# Designing a minibinder against an OmpA family protein

The target is an OmpA family protein from an Acetobacteraceae bacterium.

Target sequence: MRRWTITFSAAFCLPLWMAACASSPPASQKFVVFFEGWSAALDAPAQTMISTAAKWADEHPDEVVTVAGFADPEGSPQANLAISRTRAQVVADQLMRDGVARTRIRITAQGPTDFTLTSLESRRVEVAIAAL

Starting binder: QKKYSAEELKEILEIMLEFIKNNPLDDPGAPPSVKQHYDDAEEILEDILENDDNSLKELEQSKEFAKEAIELFIKYRLSQ

The two are predicted to dock like this:
Amino acid sequence: MRRWTITFSAAFCLPLWMAACASSPPASQKFVVFFEGWSAALDAPAQTMISTAAKWADEHPDEVVTVAGFADPEGSPQANLAISRTRAQVVADQLMRDGVARTRIRITAQGPTDFTLTSLESRRVEVAIAAL
Amino acid sequence: QKKYSAEELKEILEIMLEFIKNNPLDDPGAPPSVKQHYDDAEEILEDILENDDNSLKELEQSKEFAKEAIELFIKYRLSQ
């Protein structure tokens, strides 16, 4: 056995090795874009977040980019689903402008699925970059 | 600080829907997000105007979303 740090060998990150207490999930990254009211407009902070996500995607070229729109639980369910669809497409278009290939992007939109979230927390698009 | 009544909002929504119906966006060169926004605005306006039991908040929601869609449509058309 090597004398330094090999007793905490990352190669043995199994429950058997106490690594279970600090187990690493599969490599993934999530970026969140929030929206105001019933707008699909991207403000400067949103554009910066998307640019950061695009840079991450470029650094991980084999990973799939999932763009998921989420519906506000308040208001018309049909309207909120439609708005979440538009928001997801807006973020996807911006990712493509920032250099992410269309073929890497999956776009989804969901109706109100988490009623414990506020409208502010729900009016979002999540960009998840992960190996399958 | 202009506040609209429910009746005034419905009139605005009807005008917006009529605009969309008379100005279809079927250009394959349109950015996907502009097209999606326009189509979603049409869907929302059709649904909200078919129902009499809409809150003021829902009418305002539809107006703000449709306004953005129409603004992006006009901007796109002027760039052609």

Every structure here is a computer prediction, and every outcome is calculated from the modelled interface rather than measured.

## Helix 3 and its surroundings

Round 1 makes E68H in the binder's third helix, where Glu68 hydrogen-bonds to target Ser39 and to the backbone of Ala40. The edit is computed to be unfavorable. His68 keeps no lasting hold on the target, although binder Asp47 picks up a hydrogen bond to target Ser76. A carboxylate is a good acceptor for hydroxyl and backbone NH groups, and the imidazole probably cannot reproduce its geometry at this loop.

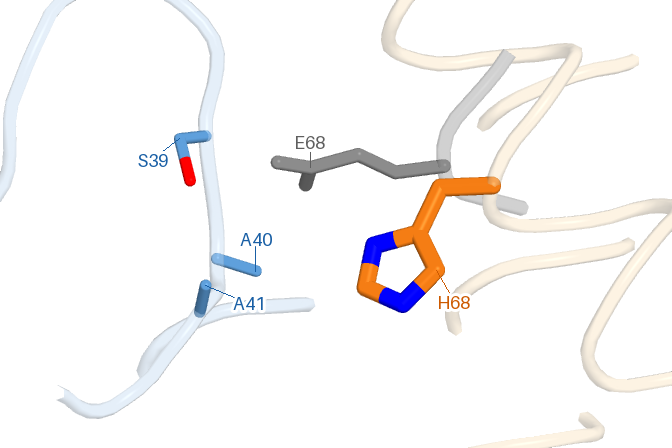
E68H beside target Ser39, Ala40 and Ala41, with the old side chain in gray, the new one in orange and the target's residues in blue. Dashes in these pictures mark polar contacts in a single prediction; some don't hold up in repeat predictions, and the text doesn't count them.

Round 2 tries F65Y, on a binder ring that lies against target Ile83 and Thr86. The modelled interface deteriorates sharply, and the binder can no longer be placed with confidence. Tyrosine adds only a hydroxyl, so I suspect this spot has no room, or no hydrogen-bonding partner, for a polar tip.

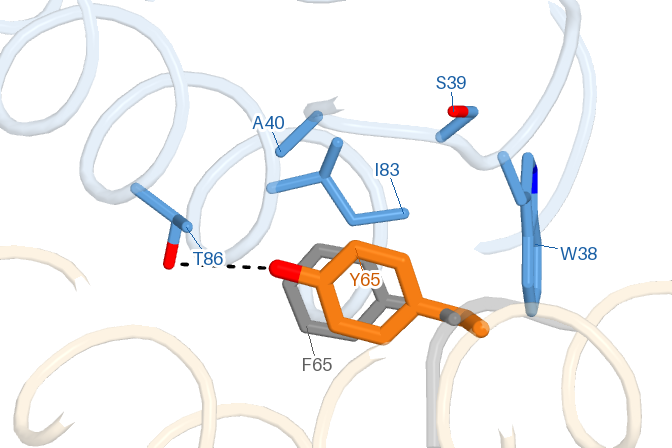
F65Y among target Trp38, Ser39, Ala40, Ile83 and Thr86.

Round 3 combines D39E/N51D/E60R. Binder Asp39 in helix 2 and Asn51 in a loop have no regular partners on the target, while Glu60 in helix 3 just grazes target Trp38. The calculation strongly disfavors the set and finds no reliable binding mode. So few contacts do not explain so large a loss, and no single edit can be blamed.

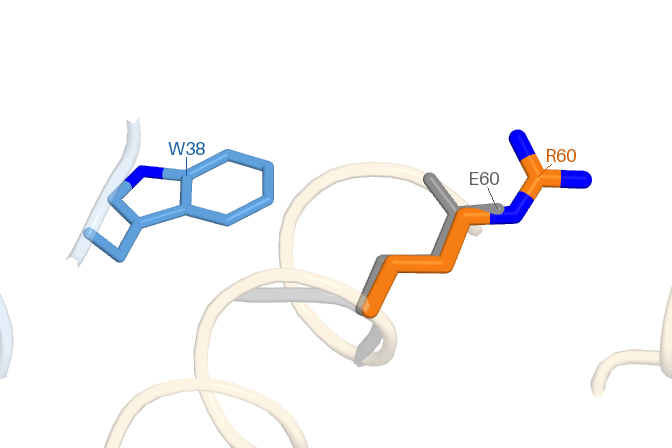
E60R near target Trp38, with the variant laid onto the working design's pose.

Round 4 returns to the binder ring that covers target Ile83 and Thr86, this time with F65D. It is predicted to be severely damaging, leaving the docking uncertain. Aspartate removes most of the nonpolar surface and puts a charge in its place. Taken with the tyrosine, this suggests that the patch wants hydrocarbon with no polar group attached.

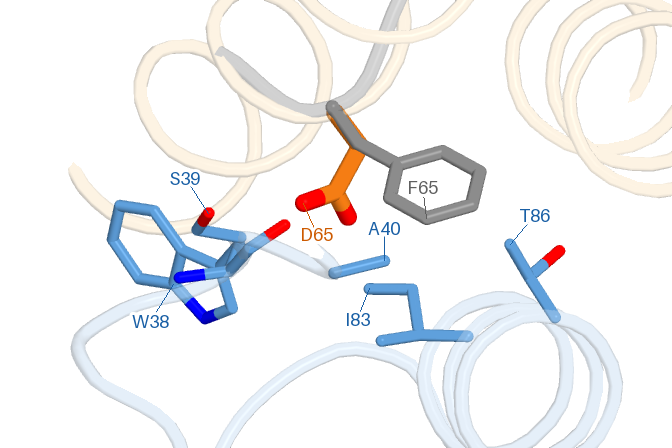
F65D superimposed on the working design's pose, near target Trp38, Ile83 and Thr86.

## The helical face around target Arg85

Round 5 makes D40M in helix 2. Binder Asp40 rests against target Ala82, forms a salt bridge with Arg85, and hydrogen-bonds to Thr86, including its backbone. The edit is computed to be highly unfavorable, and no dependable complex emerges. Methionine can supply neither the charge nor comparable hydrogen bonds, so a short carboxylate probably anchors this part of the interface.

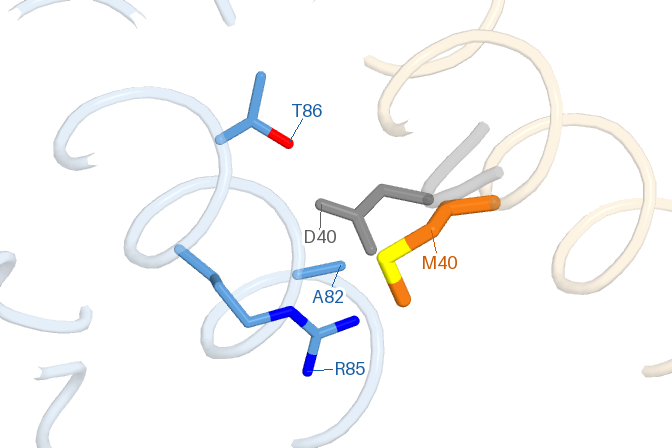
D40M facing target Ala82, Arg85 and Thr86.

In round 6 the edit is I48L, at a helix 2 residue of the binder that stays off the target. The calculation disfavors it. Leu48 stays off the target too, and the only gain is a hydrogen bond from binder Glu43 to target Gln78. The contacts do not account for the decline; perhaps the different branching alters the binder's own packing.

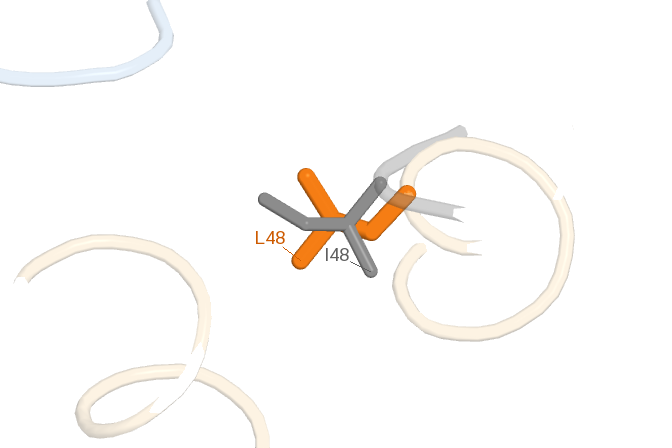
I48L, with no target residue close enough to be drawn.

Round 7 brings Q36L/I44N/E68T. Binder Gln36 leans on target Gln89, Ile44 covers target Ala79, Ala82 and Ile83, and Glu68 bonds to the target's Ser39–Ala40 loop. The modelled interface deteriorates badly, to the point that the binder's position is unresolved. A polar asparagine facing three nonpolar residues is a plausible culprit, but three contact sites change at once.

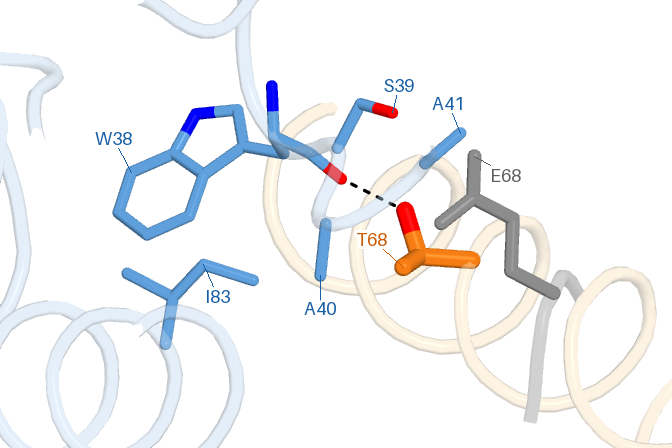
E68T next to target Trp38, Ser39, Ala40, Ala41 and Ile83.

Round 8 introduces E60P, where binder Glu60 only brushes target Trp38. The prediction is heavily unfavorable, with no trustworthy arrangement of the two chains. Proline lacks the backbone NH that a helix needs, so distortion of helix 3 seems a likelier cause than the loss of that faint contact.

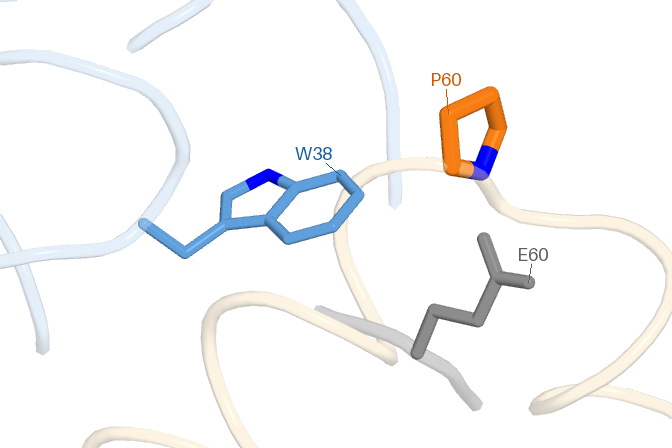
E60P near target Trp38, with the variant overlaid on the working design's pose.

Round 9 tests E43H. Binder Glu43 joins Asp40 in forming salt bridges with target Arg85. This edit is strongly disfavored, and the model cannot settle on a placement. Histidine is mostly neutral at physiological pH, so the result suggests that Arg85 is best met by both acids.

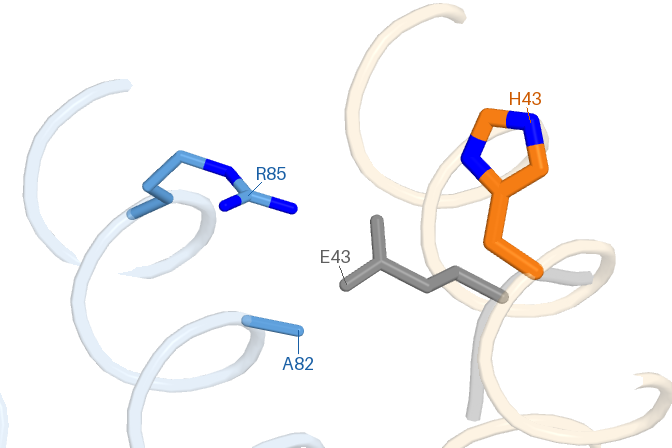
E43H beside target Ala82 and Arg85.

## Around target Trp38 and Ala79

Round 10 makes I44V, taking one carbon from the binder side chain that touches target Ala79, Ala82 and Ile83. The modelled interface improves greatly, and this becomes the working design.

Val44 keeps Ala79, gives up the other two and now meets target Trp38. Elsewhere, binder Asp40 lies more closely against target Arg85, binder Asp47 hydrogen-bonds to target Ser76, and binder Ile48 reaches target Trp38. Binder Lys57 loses a salt bridge to target Glu74, and binder Glu58 leaves target Gly75. Such scattered changes suggest that a smaller, still nonpolar side chain lets the helices seat differently.

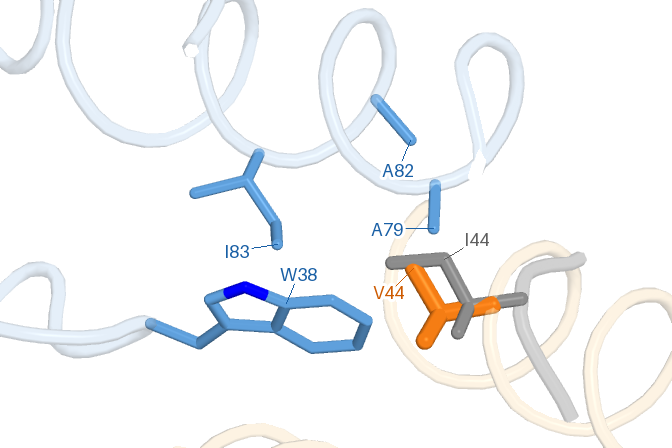
I44V among target Trp38, Ala79, Ala82 and Ile83.

Round 11 applies Q61G to that design, in which binder Gln61 both touches target Trp38 and hydrogen-bonds to it. The edit is computed to be favorable and is carried forward. Gly61 has only a glancing contact with the tryptophan, and binder Ile48 loses its contact with that ring. Lost contacts do not explain a gain, especially as glycine usually destabilizes a helix. My guess is that the glutamine crowded the indole, which now has room to settle.

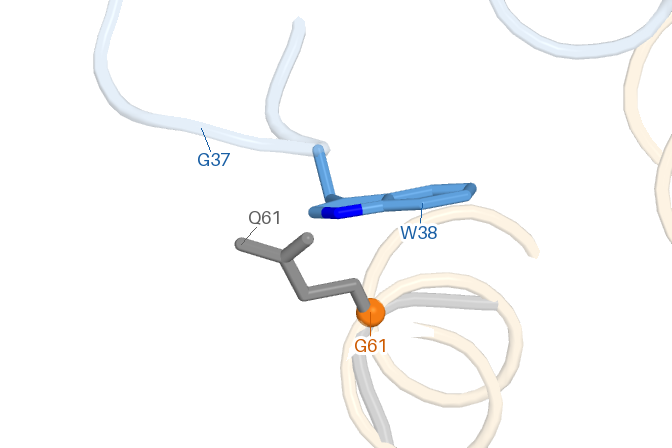
Q61G beside target Gly37 and Trp38.

Round 12 changes three helix 3 residues with E58R/E64L/E68K. Binder Glu58 lies against target Trp38, Glu64 skims it, and Glu68 still bonds to target Ser39 and Ala40. The set is predicted to be tolerated, with no clear gain or loss, so the working design stays as it is.

Arg58 keeps the Trp38 contact, Leu64 lightly meets target Gly37 and Trp38, and Lys68 lets go of the loop. The Glu68 hydrogen bonds are therefore dispensable in this setting. Since the histidine in round 1 lost them at a cost, the other edits or the reseated interface may be compensating.

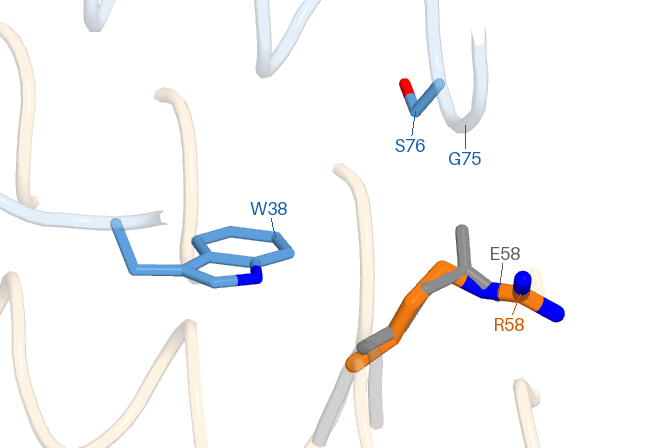
E58R near target Trp38, Gly75 and Ser76.

## Polar contacts and the Ile83 patch

Round 13 tries S33T/E43K/E68D. Binder Ser33 sits against target Gln89, Val90 and Asp93, bonding to Asp93 through both side chain and backbone. Binder Glu43 pairs with target Arg85, and Glu68 holds the target's Ser39–Ala40 loop. The combination is computed to be very unfavorable, and the predicted docking becomes unreliable. Lysine facing Arg85 should be repulsive, which fits round 9. Still, threonine's extra methyl or aspartate's shorter reach could also contribute.

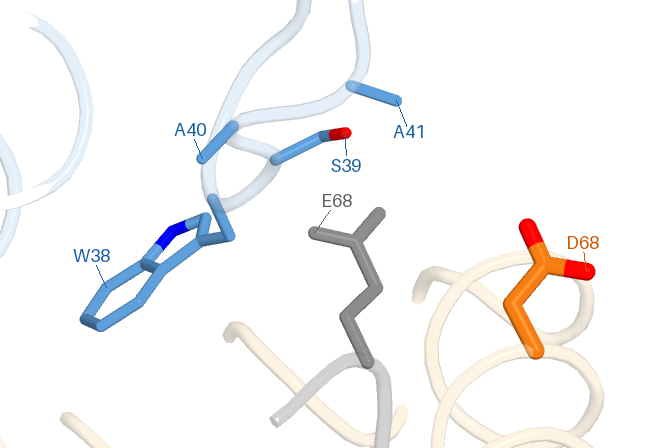
E68D near target Trp38, Ser39, Ala40 and Ala41, with the variant laid onto the working design's pose.

Round 14 groups E43K/V44T/F65I. Binder Glu43 has its salt bridge to target Arg85, Val44 now touches only target Ala79, and Phe65 spans target Trp38, Ile83 and Thr86. The calculation disfavors this by a wide margin and gives no credible complex. The charge reversal is again a suspect, but the variant also puts a hydroxyl on a nonpolar contact and trades a broad ring for a smaller, branched side chain. These effects cannot be separated.

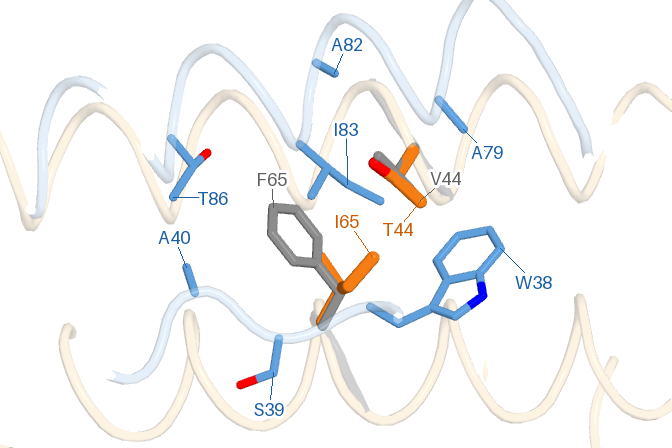
F65I and V44T superimposed on the working design's pose, among target Trp38, Ala79, Ala82, Ile83 and Thr86.

Round 15 makes E64D, shortening a binder side chain that has only marginal contact with target Trp38. It is predicted to be highly damaging, and the binding mode is left undefined. The contacts offer little explanation. Aspartate is a poorer helix former than either glutamate or the leucine in round 12's tolerated set, so it may weaken helix 3, particularly with Gly61 one turn away.

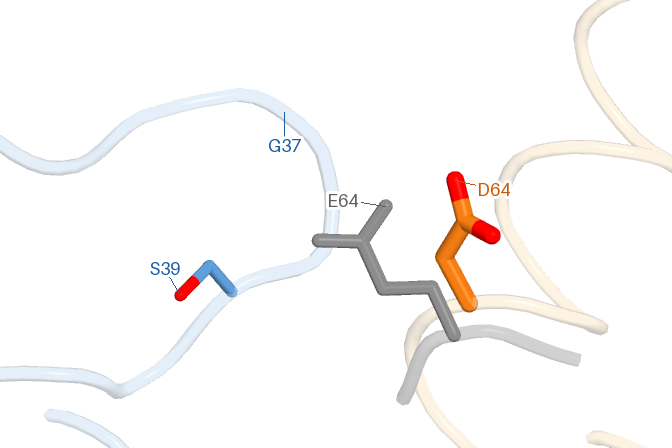
E64D near target Gly37 and Ser39.

## Helix 2 near target Gln78

Round 16 tests E50G, at a binder position with no persistent partner on the target. The modelled interface is essentially unchanged, and the edit is not kept. Gly50 makes no contact either, and the end of helix 2 can probably absorb some extra flexibility.

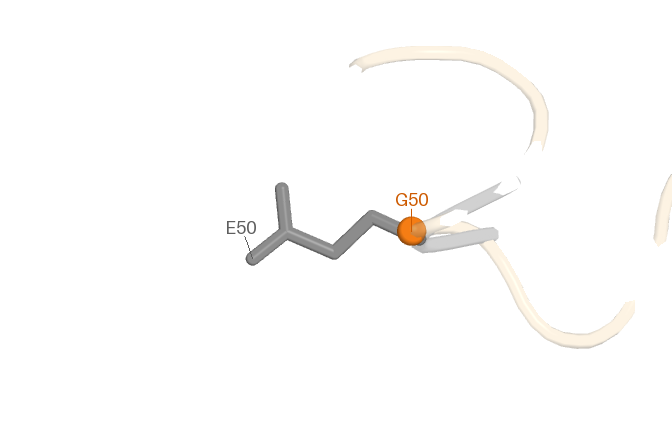
E50G, with no target residue near enough to be shown.

Round 17 combines M16Y/D39K/D47I. Binder Met16 in helix 1 and Asp39 in helix 2 are not engaged with the target, whereas Asp47 hydrogen-bonds to target Ser76 and touches Gln78. The set is predicted to be advantageous, and all three edits join the working design.

Tyr16 and Lys39 remain unengaged. Ile47 gives up the hydrogen bond and lies against target Gln78 and Ala79, extending the nonpolar contact beside binder Val44. That makes it the most visible explanation, but no variant isolates it, and the other two could act through the binder's fold or charge.

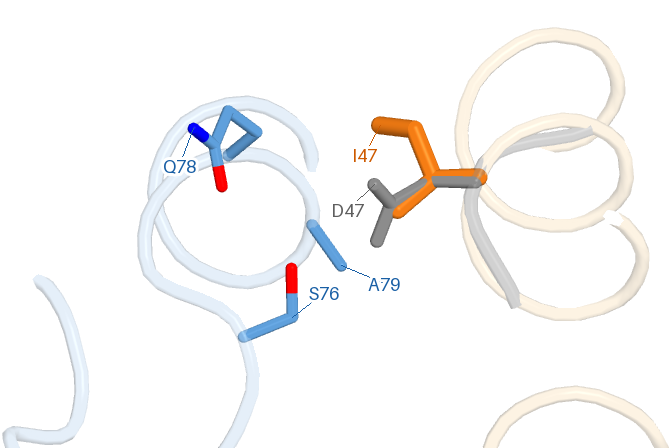
D47I beside target Ser76, Gln78 and Ala79.

Round 18 makes D40E/I47E/G61N. Binder Asp40 holds its network with target Ala82, Arg85 and Thr86, Ile47 covers target Gln78 and Ala79, and Gly61 sits just at the edge of target Trp38. The modelled interface deteriorates drastically, and the binder has no well-defined position. A longer acid may miss the Asp40 geometry, a charge may suit Ala79 poorly, and asparagine may crowd the tryptophan. Any or all could be responsible.

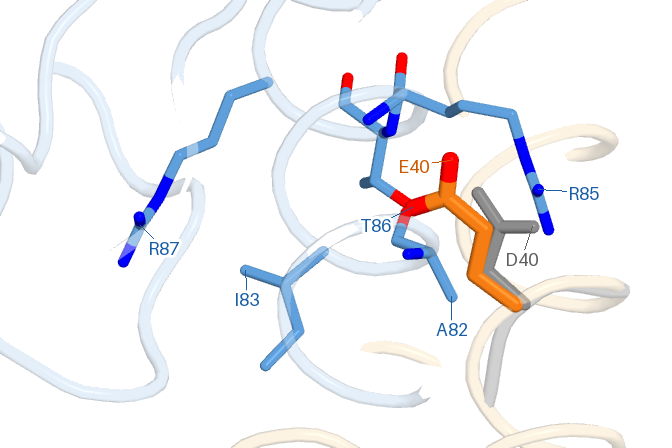
D40E laid onto the working design's pose, near target Ala82, Ile83, Arg85, Thr86 and Arg87.

## What this target wants

The best design comes from round 17 and carries M16Y/D39K/I44V/D47I/Q61G. Its interface is confidently modelled and is computed to be far more favorable than the starting one.

Final binder: QKKYSAEELKEILEIYLEFIKNNPLDDPGAPPSVKQHYKDAEEVLEIILENDDNSLKELEGSKEFAKEAIELFIKYRLSQ

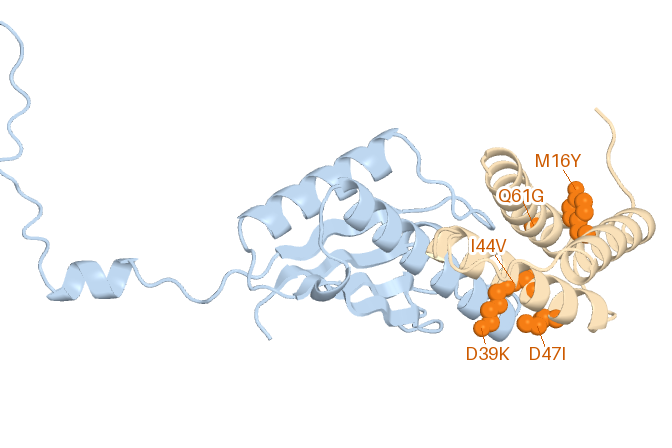
The whole final complex, with the target in pale blue, the binder in pale orange and the side chains that differ from the start as orange spheres.

The predictions favor two acids on the binder's helix 2: Asp40, which engages target Arg85 and Thr86, and Glu43, which makes a second salt bridge to Arg85. Earlier in that helix, Pro32, Ser33, Gln36 and His37 cover the target from Thr86 to Asp93, with Ser33 hydrogen-bonded to Asp93. These four persist throughout, though none is tested alone.

Against target Ala79, the calculation prefers a small nonpolar side chain at binder position 44, where valine does much better than isoleucine. Isoleucine at 47 looks compatible, although it arrives with two other edits.

On helix 3, the predictions favor Phe65 across target Trp38, Ile83 and Thr86, and glycine over glutamine at binder position 61, with binder Glu58 and Ser62 also meeting the tryptophan. Binder Glu68 makes useful hydrogen bonds to the target's Ser39–Ala40 loop, but it can be replaced in at least one combination.

They argue against removing either acid that faces target Arg85, adding polarity at binder position 65, and placing poor helix formers at binder positions 60 and 64, even though those two have little contact with the target.